Q: A tryptophan sits in a loop of this target, a thioredoxin from Bacteroidota. What would a nanobody need to bind the surface around it?

The target is: MKKILFLLLTVFTVSTACSHTPKSSVEVAQAEGSKVIHLTEAEFLQKVYDYKKNPDEWVFAGDKPAIVDFYATWCGPCRQVAPILEELAKEYDGKIVIYKIDTDKEQGLAAAFGIRSIPTILFIPQQGKPQVAQGALPKEELKKAIDEFLLGGK

The starting nanobody is: QVQLVESGGGLVQAGDSLRLSCAASGRTDDIRRMAWFRQAPGKEREFVAAISGKSGKTYYADSVRGRFTISKDNAKNTVNLRMNSLKSEDTAIYYCAARTIISFGSVYSAEAYDYWGQGTQVTVSS

Modelled complex:
Amino acid sequence: MKKILFLLLTVFTVSTACSHTPKSSVEVAQAEGSKVIHLTEAEFLQKVYDYKKNPDEWVFAGDKPAIVDFYATWCGPCRQVAPILEELAKEYDGKIVIYKIDTDKEQGLAAAFGIRSIPTILFIPQQGKPQVAQGALPKEELKKAIDEFLLGGK
Amino acid sequence: QVQLVESGGGLVQAGDSLRLSCAASGRTDDIRRMAWFRQAPGKEREFVAAISGKSGKTYYADSVRGRFTISKDNAKNTVNLRMNSLKSEDTAIYYCAARTIISFGSVYSAEAYDYWGQGTQVTVSS
Repeated sequence: MKKILFLLLTVFTVSTACSHTPKSSVEVAQAEGSKVIHLTEAEFLQKVYDYKKNPDEWVFAGDKPAIVDFYATWCGPCRQVAPILEELAKEYDGKIVIYKIDTDKEQGLAAAFGIRSIPTILFIPQQGKPQVAQGALPKEELKKAIDEFLLGGK
Repeated sequence: QVQLVESGGGLVQAGDSLRLSCAASGRTDDIRRMAWFRQAPGKEREFVAAISGKSGKTYYADSVRGRFTISKDNAKNTVNLRMNSLKSEDTAIYYCAARTIISFGSVYSAEAYDYWGQGTQVTVSS
């Protein structure tokens, strides 16, 4: 499931009890104009890999292959790769999901993955173990990894 | 931080058995895999055996499969290597290694391990 949809059925004013008092669903709003999704540690556990529950073995939680970009706002090479990932997220919409994680905000997650240089990019296939690349990659290399590793023959 | 201390090395004769132990201390809850590597004089460090954290899955180099057994004692935070049918080719410094970060590198590669012990000498005389 990629979205928890809202329901906003019929809102009757009879009482405030039936209005939008409960915001009970987890809404994941896709960013307008950007297909790259920012993750917190809690969202990473839920959508990618709960390494607290499965500390010994990789268990992918997603239903599509994914890319995870570990970055920081001060990082020049990260800024170089970011627009390329935005282009690829649009180009491969529906086939892969691209996430990004701010290592300054998500220090526990960065530490768990031993992130020592940025950008660090995970390529996560639907089945099997991820591969890791360090440093900014040109679009051609990223696209090759998507086509050959994540999608395996398209 | 994790500290690893090996023990149990020594001088033995070919055909003998020996048991190495690696005691882990510090933030041992962070350990995801432990391994033994060895390095003979003039050679690169090579993989011997590994054991995964909770699952207990084991991995062996072909040269030791069937002769060596890796095991883990969770209560003592130790990993043991029982070495049977030792050969002169097994002479080396044996290193304990641990992986504490999430890594997808090969279990057989030294680069997949972020903490190392000081090593214990095993010498197998003919």

A: Its mutants can suggest an answer, though every structure and outcome here is computed, with no experiment behind it. Numbering runs sequentially along each chain, without an antibody scheme. The starting design, our first running best, has no reliably placed binding mode.

Q: What verdict would you give R32F/I102F for binding the target?

A: Unfavourable; predicted binding goes down. Aromatic rings replace a charged side chain in the binder's CDR1 and a branched one in CDR3. Neither design is placed with confidence, so contacts cannot explain the drop.

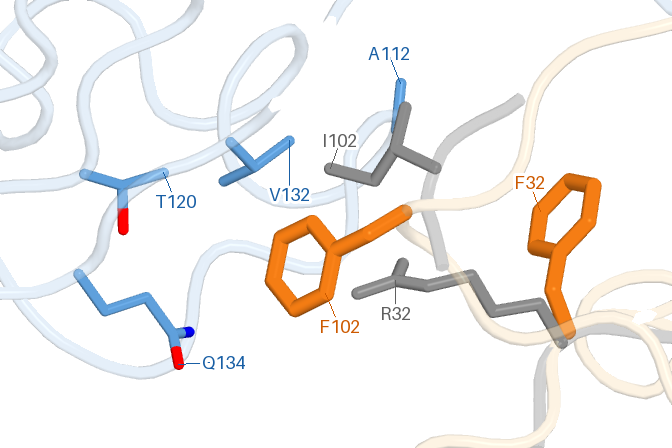
R32F/I102F near target A112, T120, V132 and Q134, with old side chains gray, new ones orange and target residues blue. In every panel, a dashed line is a polar contact in that particular model; the text goes by what most predictions agree on, which may be fewer bonds.

Q: Should I102M be avoided?

A: Yes, binding is predicted to drop. Methionine keeps this CDR3 position hydrophobic but is more flexible. The pose remains uncertain, leaving the cause open.

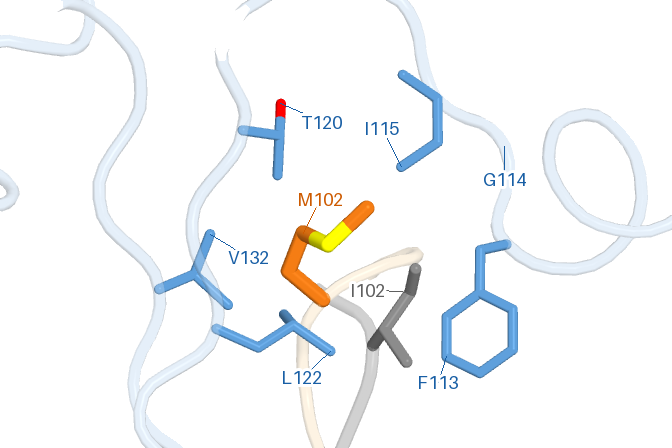
I102M near target F113, I115, L122 and V132.

Q: Does S55T/S106D give better affinity than the running best has?

A: Yes, better predicted affinity, and a credible pose emerges. In CDR2, T55 grazes target D56, while D106 in CDR3 forms a salt bridge with target K129. That charge pair may help settle the binder, but neither substitution is tested alone. Both are carried forward.

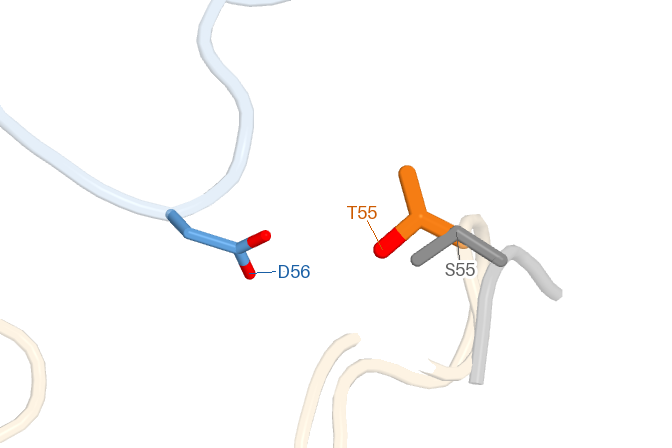
S55T beside target D56.

Q: Say what K54S does to the interaction.

A: Nothing notable; the modelled interaction holds. K54 in CDR2 has no consistent partner, and serine only brushes target P55, suggesting that the charge matters little here. The running best keeps lysine.

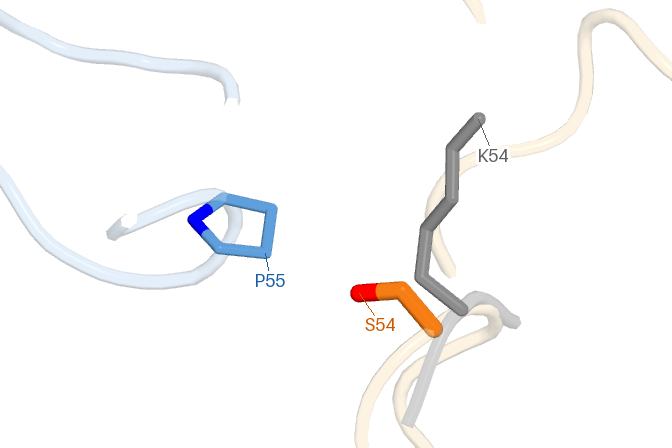
K54S beside target P55.

Q: Should I expect G105Q/D106L to leave binding intact, or change it?

A: Expect a large change for the worse. Binder G105 lightly contacts target K129, and D106 pairs with its charge; the mutant has no dependable pose. Leucine cannot make that salt bridge, and glutamine adds bulk, but their effects cannot be separated.

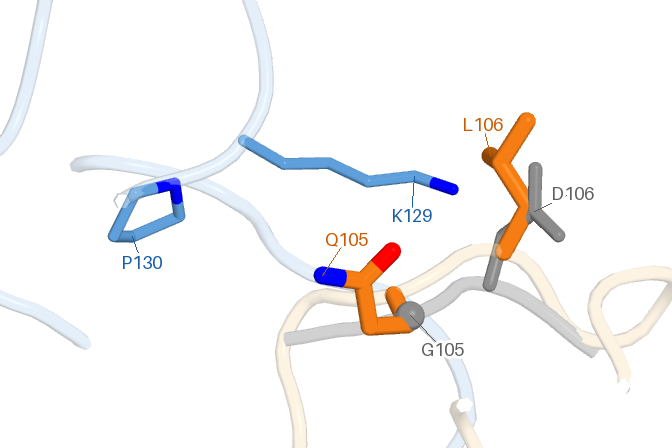
G105Q/D106L near target K129 and P130.

Q: Say we engineer I101V into the binder. Gain, loss, or no real change?

A: A predicted gain, and it joins the running best. Both side chains rest against G114 in a target loop. Valine is one carbon smaller and may fit more easily against that backbone, though the unchanged contact does not establish why.

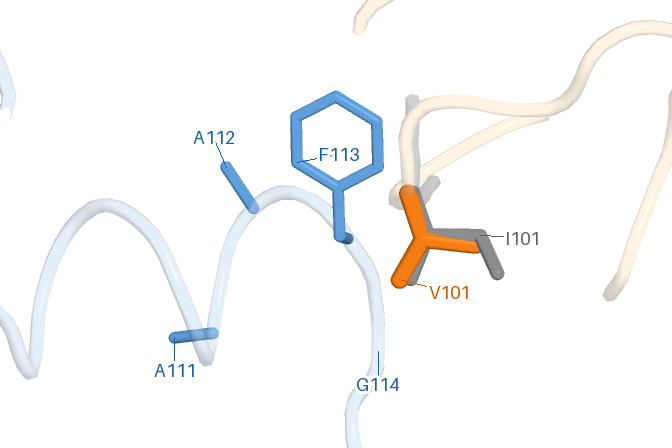
I101V near target A111, A112, F113 and G114.

Q: What is your verdict on G105P?

A: Strongly unfavourable; computed binding falls sharply. Glycine's light touch on target K129 gives way to an uncertain pose. Proline restricts the backbone, which CDR3 may tolerate poorly in this particular design.

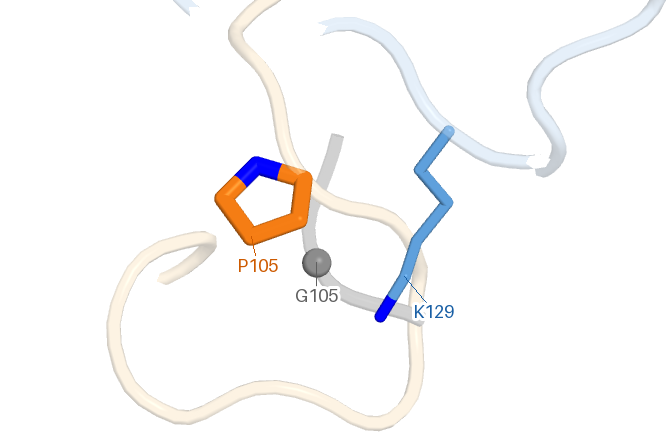
G105P beside target K129.

Q: Should F104M be avoided?

A: Yes, predicted binding drops. Binder F104 nestles among target W58, the loop tryptophan, and F113, L122, P130 and V132. With methionine the binder is no longer reliably placed. This hydrophobic pocket probably suits a broad, rigid ring better than a flexible chain.

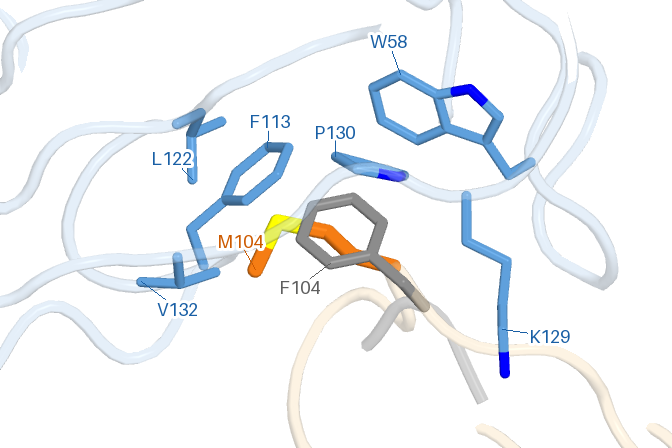
F104M among target W58, F113, L122, P130 and V132.

Q: Does T55W improve affinity over the running best?

A: No, modelled affinity is poorer. Binder T55 skims target P55 and D56, whereas tryptophan finds no lasting contact. Binder R33 also loses its hydrogen bond to the backbone of target D56, so the large ring may disturb its neighbours' fit.

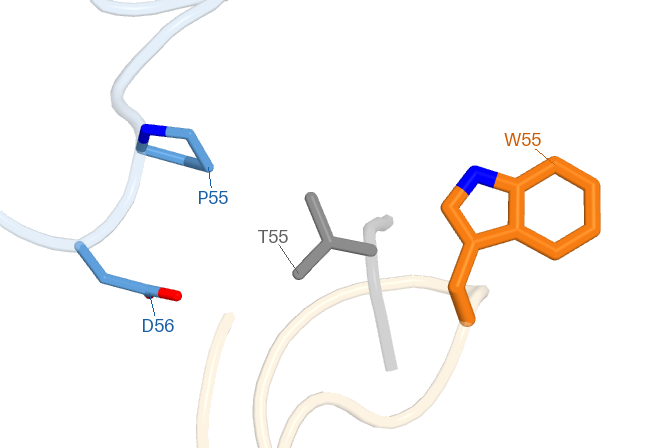
T55W near target P55 and D56.

Q: What does S52D/I102Y do to the interaction?

A: It loosens the predicted interaction, and the pose becomes unreliable. In the running best, S52 of CDR2 hydrogen-bonds to target D56. Binder I102 lies against target Y49, Y51, A112 and F113, with a backbone-to-backbone hydrogen bond to A112. Aspartate could repel D56 and tyrosine could crowd that patch; either might be responsible.

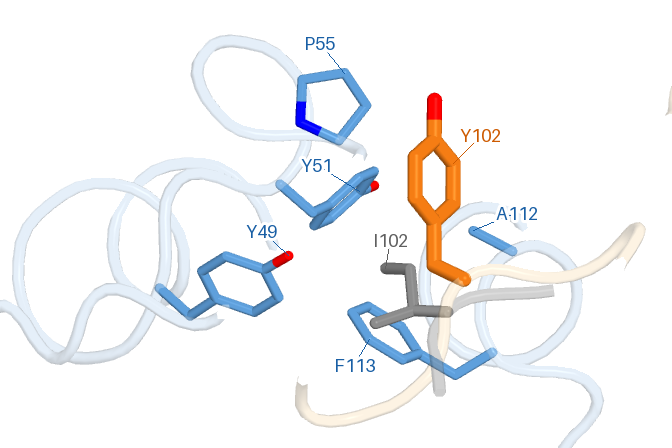
I102Y near target Y49, Y51, A112 and F113.

Q: Would F104Y/G105A leave binding intact, or change it?

A: Change it, much for the worse, in the prediction. Binder F104 occupies the hydrophobic pocket and G105 just reaches target K129, but the mutant cannot be placed confidently. A buried hydroxyl or a less pliable loop could each contribute.

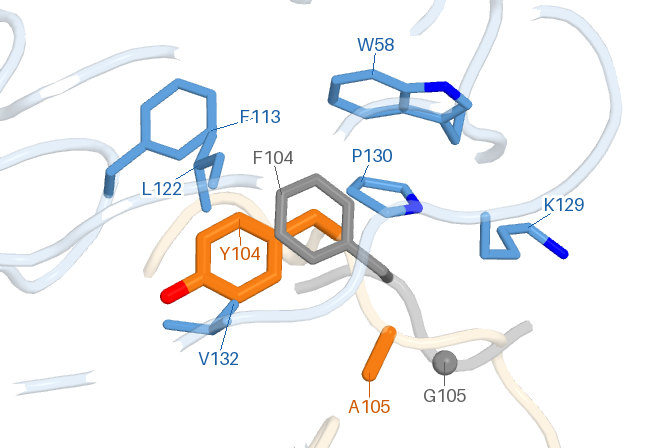
F104Y/G105A near target W58, F113, L122 and K129.

Q: Suppose we introduce R33K. Gain, loss, or no real change?

A: A computed gain, so it is kept. In CDR1, arginine lies against target D56, forming a salt bridge and a hydrogen bond to its backbone. Lysine retains only the salt bridge. Meanwhile binder T55 settles against D56, and binder D106 loses its bridge to target K129. The smaller cation may let CDR2 sit closer, although this mixed exchange does not clearly explain the gain.

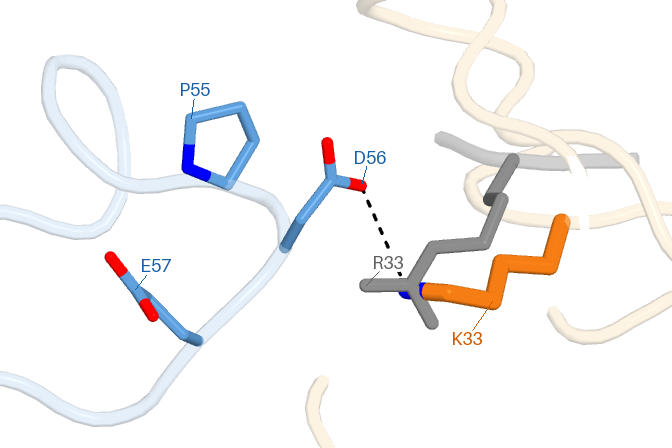
R33K near target P55, D56 and E57.

Q: What verdict does I102K/F104T get?

A: Very unfavourable; predicted binding goes far down, with no trustworthy pose. Binder I102 normally covers target Y51, A112 and F113, while F104 fills the adjoining pocket. A charge and a small polar side chain probably suit these surfaces poorly, though their shares of the loss are unknown.

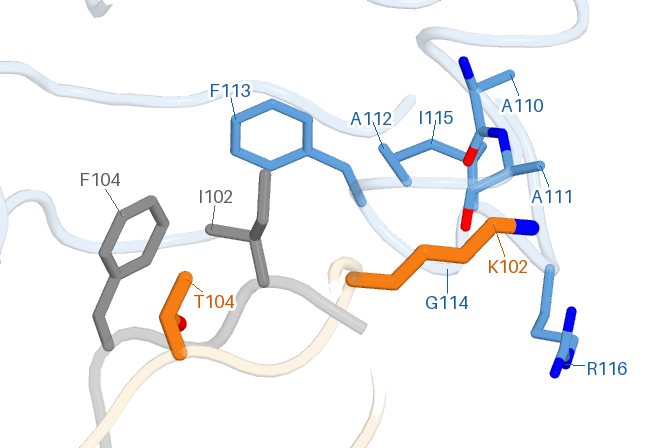
I102K/F104T near target A112, F113, G114 and I115.

Q: Should I avoid F104V?

A: Yes, modelled binding drops steeply. Valine still reaches target W58 and P130 but loses F113, L122 and V132. It appears too short to fill the pocket, despite being hydrophobic.

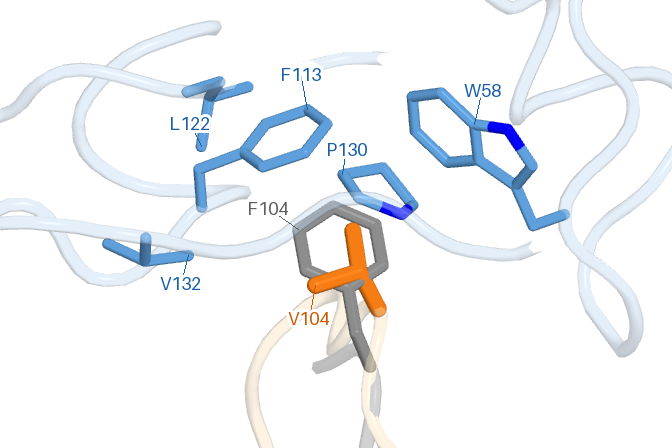
F104V among target W58, F113, L122, P130 and V132.

Q: Does F104Y alone give better affinity than the running best?

A: No, far poorer predicted affinity. Tyrosine meets the same target residues as phenylalanine, so the contacts do not account for it. A plausible cause is the cost of putting a hydroxyl into a snug, nonpolar space.

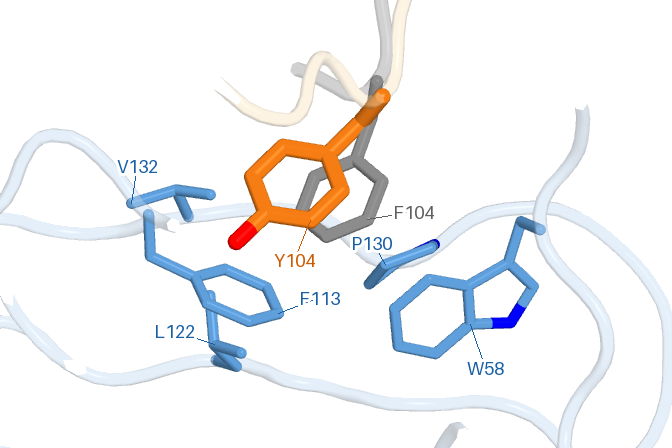
F104Y among target W58, F113, L122, P130 and V132.

Q: Say what S52K does to the interaction.

A: It greatly loosens the modelled interaction. Serine's hydrogen bond to target D56 is replaced by lysine lying against that residue and bonding to its backbone. Binder K54 also gains packing and a hydrogen bond with D56, and binder R32 bonds to the backbone of target P55. However, binder K33 loses its salt bridge to D56. The long side chain may force a rearrangement that costs more than the new contacts return.

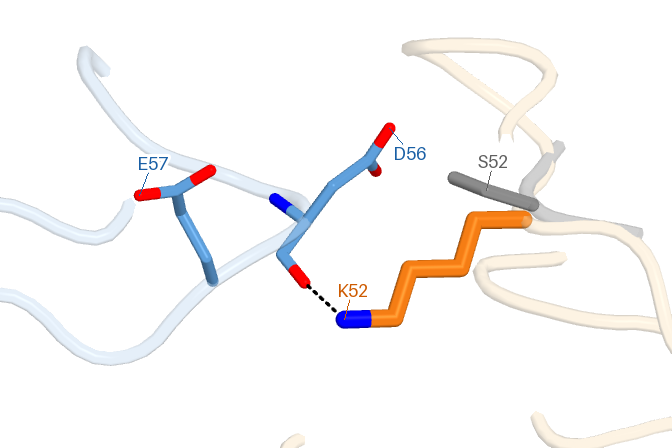
S52K near target D56 and E57.

Q: On the present running best, should I expect G105P to leave binding intact, or change it?

A: Expect a change for the better, and proline is carried forward. Glycine here has no stable contact, while proline lightly touches target K129, hardly an explanation in itself. This mutant differs from the earlier G105P mutant only by R33K. Perhaps CDR3, no longer held by the bridge from binder D106 to target K129, can now benefit from stiffening. A substitution's predicted effect can reverse with its background.

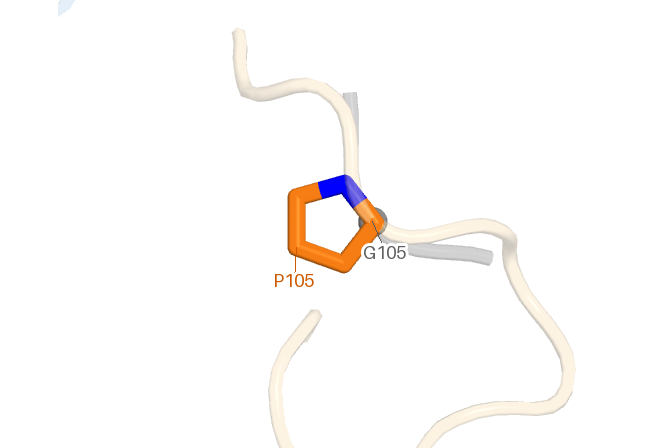
G105P in the binder, with no target residue near enough to be drawn.

Q: Say we add D114Q. Gain, loss, or no real change?

A: No real change in predicted binding. Neither side chain at this CDR3 position keeps contact with the target, which may be why removing the charge matters little. Aspartate stays.

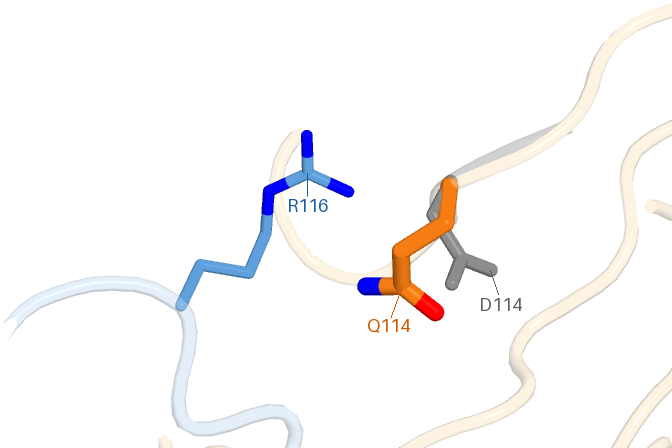
D114Q with target R116.

Q: Which design comes out best overall?

A: The one carrying R33K/S55T/I101V/G105P/S106D. It is predicted to bind far better than the starting design, with moderate confidence in its modelled interface.

Its sequence is: QVQLVESGGGLVQAGDSLRLSCAASGRTDDIRKMAWFRQAPGKEREFVAAISGKTGKTYYADSVRGRFTISKDNAKNTVNLRMNSLKSEDTAIYYCAARTVISFPDVYSAEAYDYWGQGTQVTVSS

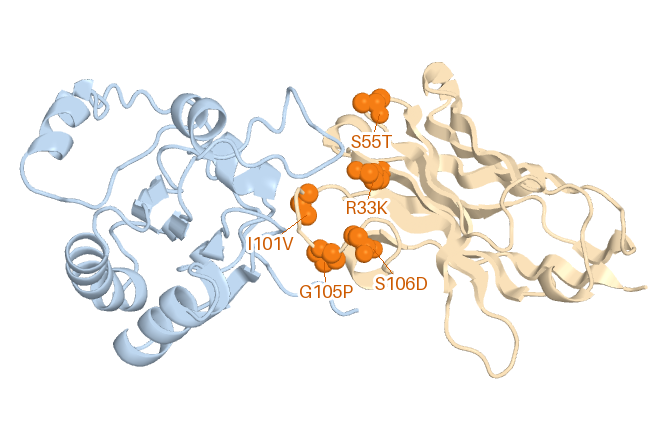
The whole final complex, with the target pale blue, the binder pale orange and side chains that differ from the start as orange spheres.

Q: So what does this target want from a binder?

A: The predictions favour a hydrophobic CDR3 paired with a polar grip from CDR1 and CDR2. The clearest preference is phenylalanine at binder position 104, in the pocket of target W58, F113, L122, P130 and V132. Methionine, valine and tyrosine each do worse there. Beside it, branched aliphatic side chains are favoured: binder V101 against target F113 and G114, and binder I102 against target Y51, A112 and F113, with its backbone bonded to A112. The evidence at 102 is less direct, coming from paired substitutions or uncertain poses.

The polar grip centres on target D56, which takes a salt bridge from binder K33 and hydrogen bonds from the small binder residues S52 and T55. Binder K54 rests on target P55, though serine does about as well when tried. Proline at binder position 105 is favoured only with K33 present, and D106 ends without its salt bridge, so its own value is uncertain.

The predictions argue against bulky side chains at binder positions 52 and 55, and against shrinking the side chain at 104 or making it more polar.